# Engineering a nanobody against phosphoglycerate mutase

The target is the 2,3-diphosphoglycerate-dependent phosphoglycerate mutase of Lactobacillales.

Target sequence: MKKWYLMRHGQTDYNRRRCFYGSHDVSINEQGQKDAKQLQLLMQEYPVDVIYTSCLKRTQETAQLAYPDRQIQSIGDFDERGFGQWEGLTADEIQAAFPEVWQAWLGAPFEVTPPEAEVFSDFQARVWTATDCLLDSADESMALVAHLGVLRLIYQHLVDGEAVFWNIDVPQGRVLLLEERDQTWQATLL

Starting nanobody, numbered sequentially rather than by an antibody scheme: QVQLQESGGGLVQPGGSLRLSCAASGFTISDYPMSWVRQAPGEGREWVSYITKYRGSTYYADSVKGRFTIARDNVKNTLYLLMDSLKSDDTAVYYCAREVFLLIDHRLELVPAVWGQGTQVTVSS

In silico complex, binder last:
Amino acid sequence: MKKWYLMRHGQTDYNRRRCFYGSHDVSINEQGQKDAKQLQLLMQEYPVDVIYTSCLKRTQETAQLAYPDRQIQSIGDFDERGFGQWEGLTADEIQAAFPEVWQAWLGAPFEVTPPEAEVFSDFQARVWTATDCLLDSADESMALVAHLGVLRLIYQHLVDGEAVFWNIDVPQGRVLLLEERDQTWQATLL
Amino acid sequence: QVQLQESGGGLVQPGGSLRLSCAASGFTISDYPMSWVRQAPGEGREWVSYITKYRGSTYYADSVKGRFTIARDNVKNTLYLLMDSLKSDDTAVYYCAREVFLLIDHRLELVPAVWGQGTQVTVSS
């Protein structure tokens, strides 16, 4: 009987420029504000008991625009994966500056850790643990404004553990609804 | 009246095994996250393990991982801690607790709402 409304933060300039990033605390851009207002309009017909974000300001900014009259609660374990020295760089820049690590990462992206980045399994563990904690809450419905990597991990944990990580998508301005019935989860893109 | 009653403690040699039980009354154990916490002499409380209400996912402190198993029996309304390969460092009073998750300082924390009276486990040196 649980309903989880998963939303990606609005666009940032790092998204527009196709940069890797996670821990860099950048704001949403003008398109990101439009993405958030689109979420506001869509969610008017889907009331939620509680609204969560990560502790990174792009998720907080998006949630504040989507829910201007609501209290928002930030959860640090839903911060995006840190990418260390790759933060703010495009794939081409990474290949030029870190050619050997880049090739290794392409072959094994969940096992190879970019320089000074968060280990992927640590990222997975903190997101899955926080997800289990929220599953135990008394709330029947929630909204979460977070990051694509985080939303992918939540989807794998609840809906399909064999889903290919890179194929899971939550477009900016859209809402992925996860619904629980008889301990089985299904996903609907709203 | 909500109550938790631990049992199954005792004296055991290093390398031995014990099964602790925690009988719950006044509530359904599967409706709450449940935990085991221990307190060694002269020390603060140390979280040992918990089990989530929803999928029954289990979590363990690094000091007991691979040696201890938390389980629940929803028919008997009882929480268990199966303890293998016991060490002298495991000597403590063991408590079961009914937990609530709270968001404290941007972290989801388990906070015990109801405690049992505890059961003594002593691993002889």
């Amino acid at each position: 009987m649980k309903k989880w409304y998963l939303m990606r933060h609005g666009q940032t300039d790092y998204n527009r420029r196709r940069c890797f990033y996670g821990s860099h605390d950048v704001s949403i851009n003008e398109q990101g504000q439009k993405d958030a207002k689109q979420l506001q309009l869509l969610m008017q017909e889907y009331p939620v008991d509680v609204i969560y974000t990560s502790c990174l300001k792009r998720t907080q900014e998006t949630a504040q625009l989507a829910y201007p009259d609501r209290q928002i609660q930030s959860i640090g374990d839903f911060d995006e994966r840190g990418f260390g020295q790759w933060e703010g760089l495009t794939a081409d820049e990474i290949q030029a500056a870190f050619p050997e690590v880049w090739q290794a990462w392409l072959g094994a992206p969940f096992e190879v850790t970019p320089p000074e980045a968060e280990v992927f399994s640590d990222f997975q563990a903190r997101v899955w643990t926080a997800t289990d904690c929220l599953l135990d809450s008394a709330d029947e419905s929630m909204a979460l404004v977070a990051h694509l990597g985080v939303l992918r991990l939540i989807y794998q944990h609840l809906v399909d553990g064999e889903a290919v990580f890179w194929n899971i998508d939550v477009p900016q301005g859209r809402v992925l609804l996860l619904e629980e019935r008889d301990q089985t989860w299904q996903a609907t893109l709203l | 009246q909500v109550q938790l009653q631990e049992s199954g403690g005792g004296l055991v040699q290093p390398g031995g095994s014990l099964r602790l039980s925690c009988a719950a009354s006044g509530f359904t154990i599967s409706d709450y996250p449940m935990s085991w916490v221990r307190q060694a002499p002269g020390e603060g409380r140390e979280w040992v393990s918990y089990i989530t209400k929803y999928r029954g996912s289990t979590y363990y402190a690094d000091s007991v991982k691979g040696r201890f198993t938390i389980a629940r029996d929803n028919v008997k309304n009882t929480l268990y801690l199966l303890m293998d390969s016991l060490k002298s460092d495991d000597t403590a009073v063991y408590y079961c607790a009914r937990e609530v998750f709270l968001l404290i300082d941007h972290r989801l924390e388990l906070v015990p709402a109801v405690w049992g009276q505890g059961t003594q486990v002593t691993v002889s040196s």

All structures and outcomes described here are predicted by a model, and none has been measured.

## CDR2 and the helix around target D132

Mutant 1 makes two swaps in the binder, S to R at position 57 in CDR2 and F to T at position 101 in CDR3. S57 only grazes target D132, while F101 rests against target C133 and D136. Predicted affinity rises, and this mutant becomes the parent, the design on which further swaps are made.

R57 forms a salt bridge with target D132 and lies against target H157. T101 keeps the contact with target C133, while the binder's K53 and Y54 give up hydrogen bonds to the target's D136 backbone and E180, respectively. The new charge pair plausibly drives the gain, but this mutant cannot separate the swaps.

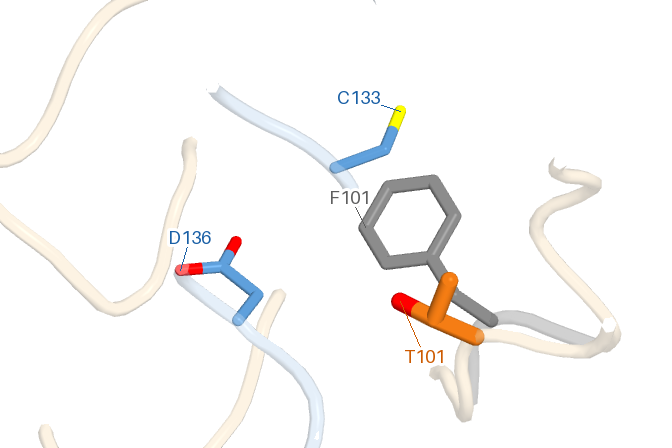
F to T at position 101, with the old side chain gray, the new one orange, and target C133 and D136 blue. Each close-up shows one of several predicted models, with close polar atoms joined by dashes; the description keeps to bonds found in a majority of the models.

Mutant 2 combines K to T at position 53 with R to Q at position 57. K53 lies against target D136 and hydrogen-bonds to it through its own backbone, and R57 pairs with target D132. This is a far poorer predicted binder, so the parent stays. The model cannot place the mutant reliably, leaving no contacts to interpret. Removing positive charges beside the target's aspartates is a possible cause.

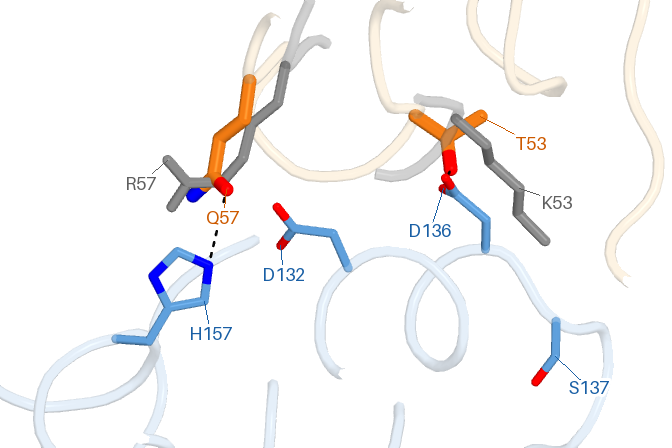
K to T at position 53 and R to Q at position 57, with target D132, D136, S137 and H157.

Mutant 3 carries R to K at position 57 and, in CDR3, R to N at position 107. R57 engages target D132 and H157, whereas R107 just brushes target D77. Predicted affinity falls. K57 scarcely reaches target D132, and N107 makes no lasting contact. Lysine may lack the reach and flat guanidinium group that suit arginine here, although the swap at 107 could also contribute.

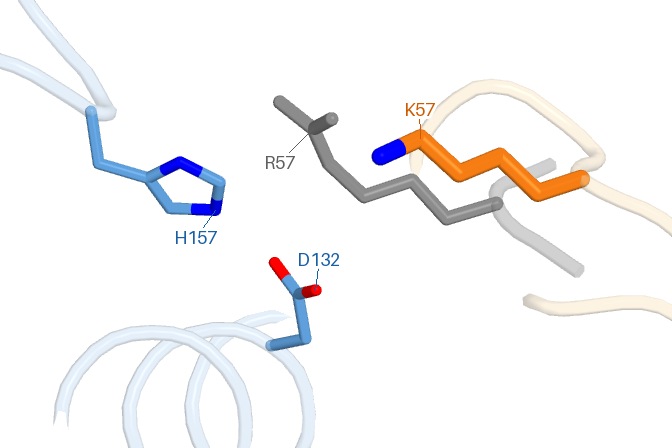
R to K at position 57, beside target D132 and H157.

## CDR3 and the strand around target I75

Mutant 4 swaps E to S at position 99, a CDR3 site with no persistent target contact. The result is a better predicted binder and the new parent. S99 does not engage the target either, though binder Y59 now settles against target T129. Direct contacts do not explain the gain; removing a negative charge may suit this acidic surface or alter the loop's shape.

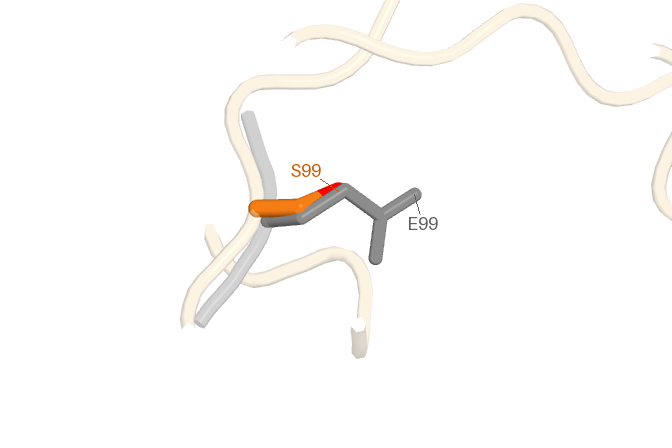
E to S at position 99, with no target residue near enough to draw.

In mutant 5, L to S at position 103 accompanies R to N at position 107. L103 covers target Q73 and I75, and in this parent R107 forms a salt bridge with target D77. Predicted affinity falls sharply, and both swaps are dropped. S103 hardly meets the strand, and N107 loses the bridge. Lost nonpolar packing and lost charge pairing could both matter.

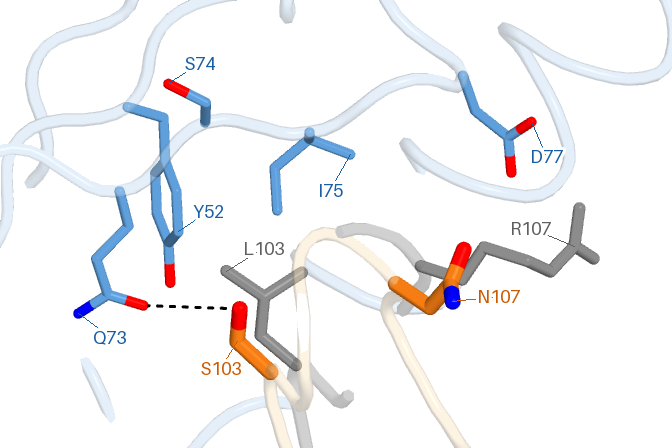
L to S at position 103 and R to N at position 107, with target Q73, I75 and D77.

## Both loops along the target helix

Mutant 6 changes T to N at position 52 in CDR2, where the threonine lightly touches target D132 and D136. It is a much poorer predicted binder than the parent. N52 touches the same residues just as lightly, and binder R57 even gains a hydrogen bond to target H157. The contacts do not account for so large a loss, which might reflect a role for threonine in shaping CDR2.

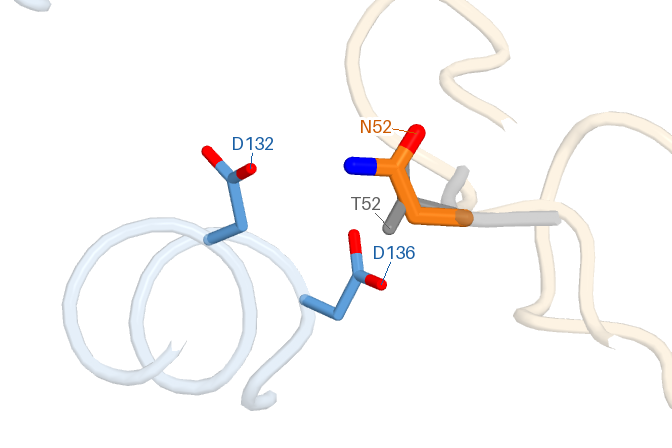
T to N at position 52, near target D132 and D136.

Mutant 7 pairs Y to H at position 54 with H to G at position 106. Y54 lies against target L135, E180 and Q183, and hydrogen-bonds to target W185 and the Q183 backbone. H106, in CDR3, rests on target C55 and S74 and bonds to the latter's backbone. Predicted affinity falls.

Both new residues keep the bonds made by their own backbones, H54 to target D136 and G106 to target G76. Of their side-chain contacts, only that with target L135 survives, and binder R55 shifts from target Q183 to L158. The smaller side chains probably fill these sites less well, though their shares of the loss are unknown.

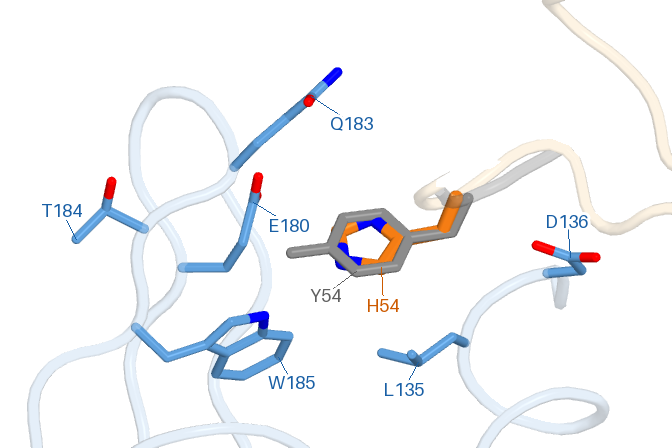
Y to H at position 54, among target L135, D136, E180, Q183 and W185.

Mutant 8 reverses an earlier swap with T to F at position 101. T101 contacts target C133 and S137 and hydrogen-bonds to the C133 backbone. Predicted affinity is essentially unchanged, and the parent keeps threonine. F101 lies against target C133 and D136, perhaps trading the hydrogen bond for packing of similar value. This suggests that R57 supplies the gain in mutant 1.

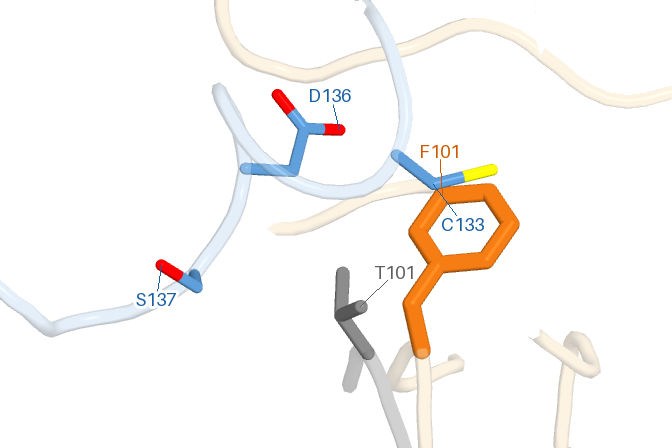
T to F at position 101, with target C133, D136 and S137.

Mutant 9 introduces T to V at position 52 and R to N at position 57. T52 skims target D132 and D136, while R57 holds its salt bridge and its contact with target H157. A poorer predicted binder results. Both new residues press against target D132, and N57 hydrogen-bonds to it. A neutral bond seems an inadequate substitute for the charge pair, although valine may carry its own cost.

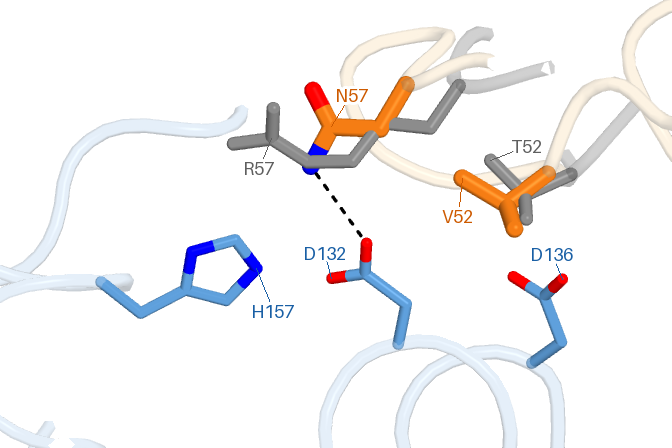
T to V at position 52 and R to N at position 57, with target D132, D136 and H157.

## The patch between strand and helix, and its surroundings

Mutant 10 alters CDR3 with L to F at position 108 and A to D at position 113. L108 sits on a hydrophobic patch of target I75, A130, C133 and L134, and A113 has no stable contact. Predicted affinity rises, and both swaps enter the parent. F108 meets the same residues, and D113 remains unengaged. The larger ring may fill the patch more fully, even as binder T101 loses its hydrogen bond and binder L103 leaves target Q73.

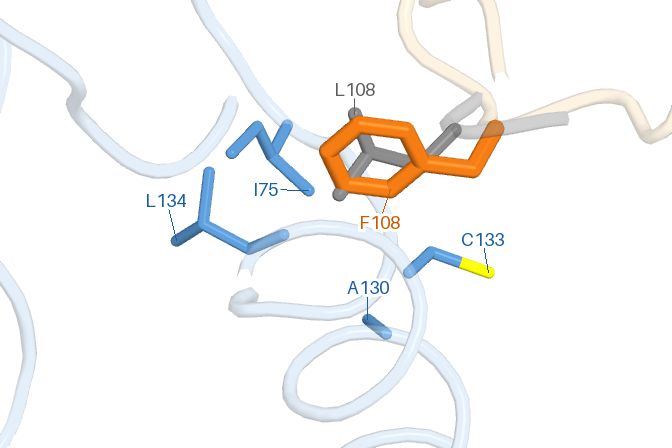
L to F at position 108, against target I75, A130, C133 and L134.

Mutant 11 has P to A at position 33 in CDR1 and F to L at position 108. P33 makes glancing contact with target D136, and F108 occupies the hydrophobic patch. The mutant is a poorer predicted binder. A33 and L108 touch the same residues as their predecessors. Binder T101 and L103 regain their lost contacts, but binder R107 loses its salt bridge to target D77. Either swap could be responsible.

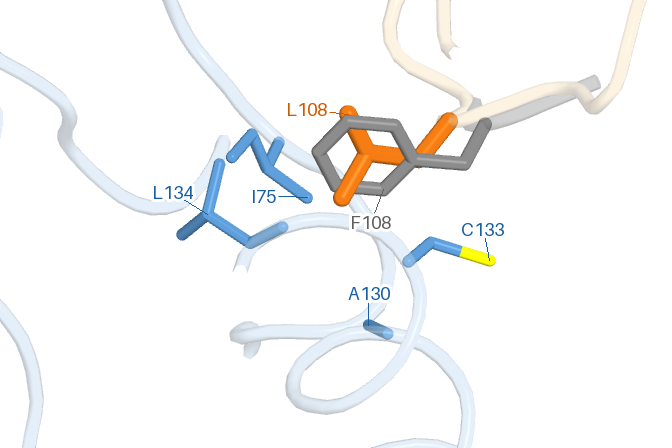
F to L at position 108, with target I75, A130, C133 and L134.

Mutant 12 makes only the swap P to A at position 33, at the fringe of target D136. Predicted affinity holds about level, and the parent is retained. A33 is as peripheral as the proline. The loss in mutant 11 therefore points to position 108, supporting the value of the aromatic ring.

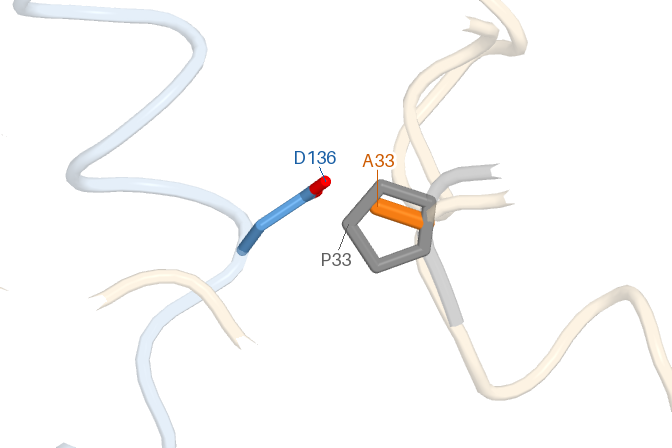
P to A at position 33, beside target D136.

Mutant 13 joins Y to T at position 59 in CDR2 with R to G at position 107. Y59 leans on target T129 and hydrogen-bonds to target D132, while R107 pairs with target D77. Relative to the parent, predicted affinity falls. Neither replacement holds a contact with the target. Threonine is probably too short and glycine offers no charge, but the effects cannot be separated.

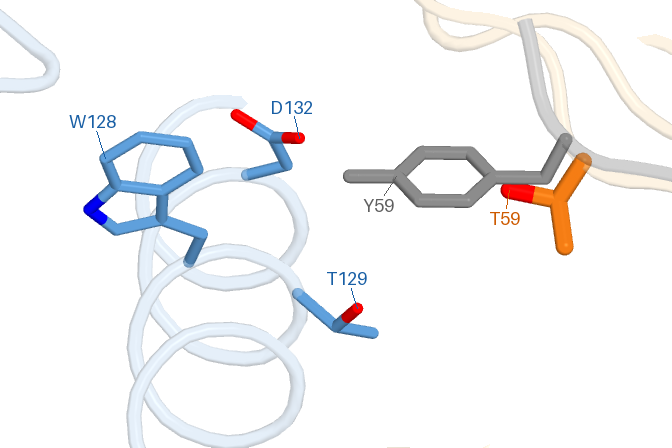
Y to T at position 59, near target W128, T129 and D132.

Mutant 14 carries P to L at position 33 and F to L at position 108, replacing the proline near target D136 and the ring on the hydrophobic patch. It is a poorer predicted binder. L33 still only grazes the target, and L108 keeps the patch contacts. Binder L103 regains target Q73, while binder R107 again loses its salt bridge. The resemblance to mutant 11 suggests that losing the ring is the main cost.

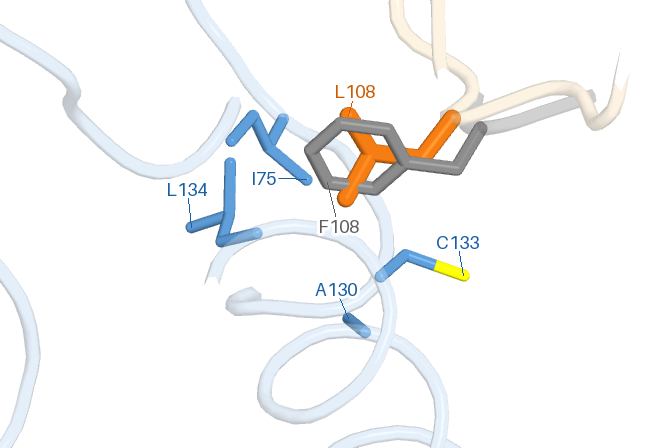
F to L at position 108, facing target I75, A130, C133 and L134.

Mutant 15 makes adjacent CDR3 swaps, T to F at position 101 and L to P at position 102. T101 touches target C133, and L102 has no regular partner on the target. This better predicted binder becomes the parent. F101 still meets target C133, P102 makes no lasting contact, and binder P33 now rests against target D136. Since phenylalanine alone is neutral in mutant 8, proline or the combination likely helps, perhaps by stiffening the loop.

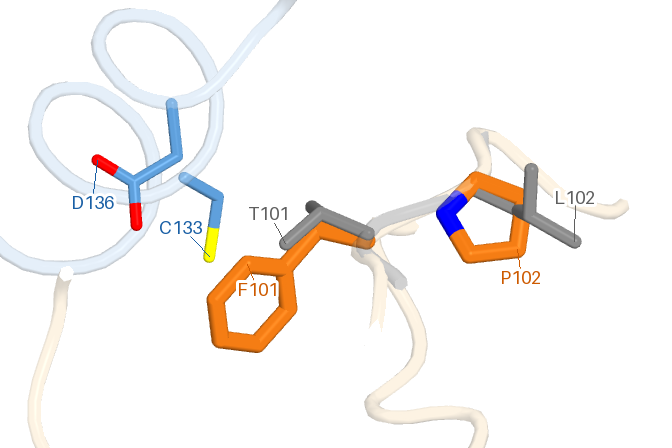
T to F at position 101 and L to P at position 102, with target C133 and D136.

## The CDR2 tip and target E180 to W185

Mutant 16 swaps Y to F at position 54, removing the hydroxyl that hydrogen-bonds to target E180 and W185 in this parent. Predicted affinity falls. F54 keeps the ring contacts and the backbone bond to target D136, and now lies against target W185. Binder R55 loses its bond to target Q183 and leans on target L158. With the packing preserved, the missing hydroxyl bonds are the likely cause.

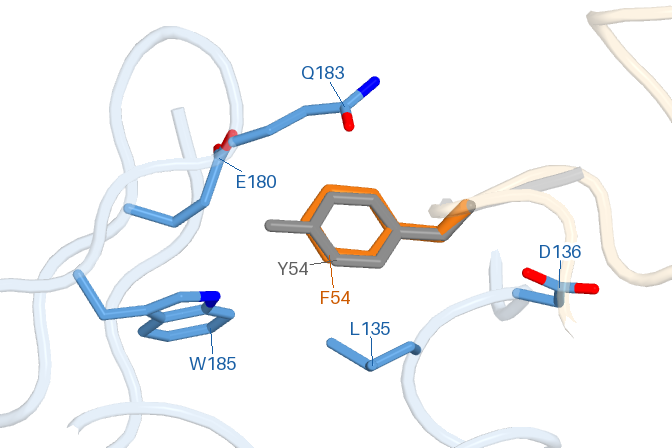
Y to F at position 54, among target L135, D136, E180, Q183 and W185.

Mutant 17 combines R to W at position 55 with F to L at position 101. R55 hydrogen-bonds to the target backbone at H157 and Q183, and F101 touches target C133. The pair yields a poorer predicted binder and is not kept. W55 spreads over target L135, L158 and Q183, L101 meets target C133 and D136, and binder T52 closes on target D136. The added packing may fail to repay the lost hydrogen bonds, though neither swap is isolated.

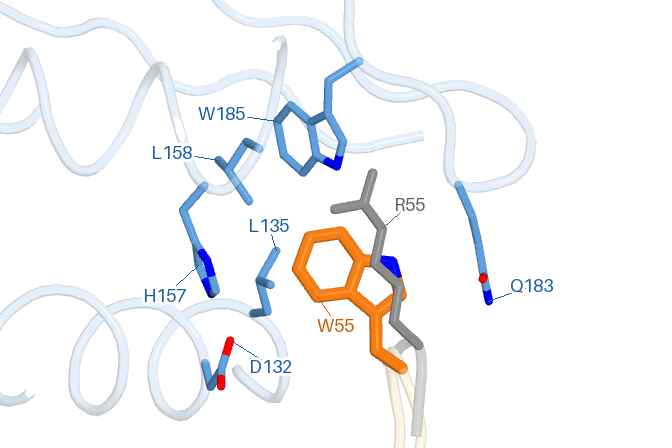
R to W at position 55, with target L135, H157, L158 and Q183.

## The whole interface

The best design is mutant 15, a far better predicted binder than the starting nanobody, with a confidently modelled interface. It differs from the start by R57, S99, P102, F108 and D113.

Final nanobody: QVQLQESGGGLVQPGGSLRLSCAASGFTISDYPMSWVRQAPGEGREWVSYITKYRGRTYYADSVKGRFTIARDNVKNTLYLLMDSLKSDDTAVYYCARSVFPLIDHRFELVPDVWGQGTQVTVSS

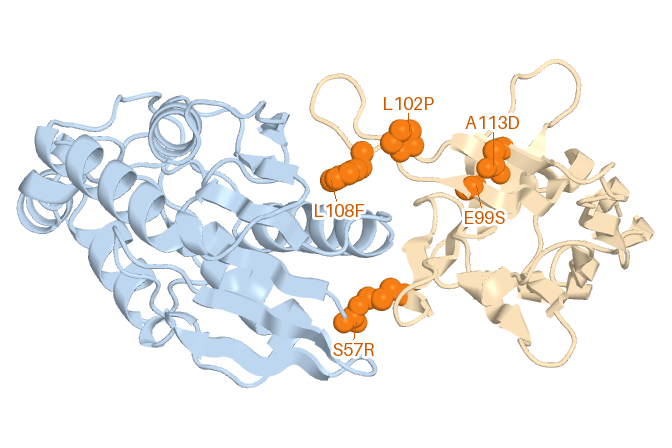
The final complex, with the target pale blue, the binder pale orange and the side chains that differ from the start as orange spheres.

The predictions favor a binder that meets the target's acidic helix with a positively charged, hydrogen-bonding CDR2. Binder R57 and Y59 engage target D132, and binder K53 engages target D136. At the loop's tip, the favored residues are tyrosine at 54, whose hydroxyl reaches target E180 and W185, and probably arginine at 55 for the target backbone.

In CDR3, the predictions favor an aromatic ring at 108 on the hydrophobic patch. Paired swaps also support a nonpolar L103 on target I75, H106 beside target S74, and a positive R107 near target D77. Binder T52, S99 and probably P102 seem to help indirectly, while position 33 tolerates alanine and position 101 accepts threonine or phenylalanine. The changes to avoid are asparagine at 52, glutamate at 99, removing the hydroxyl at 54, and shortening the side chains that reach the target's aspartates or its hydrophobic patch.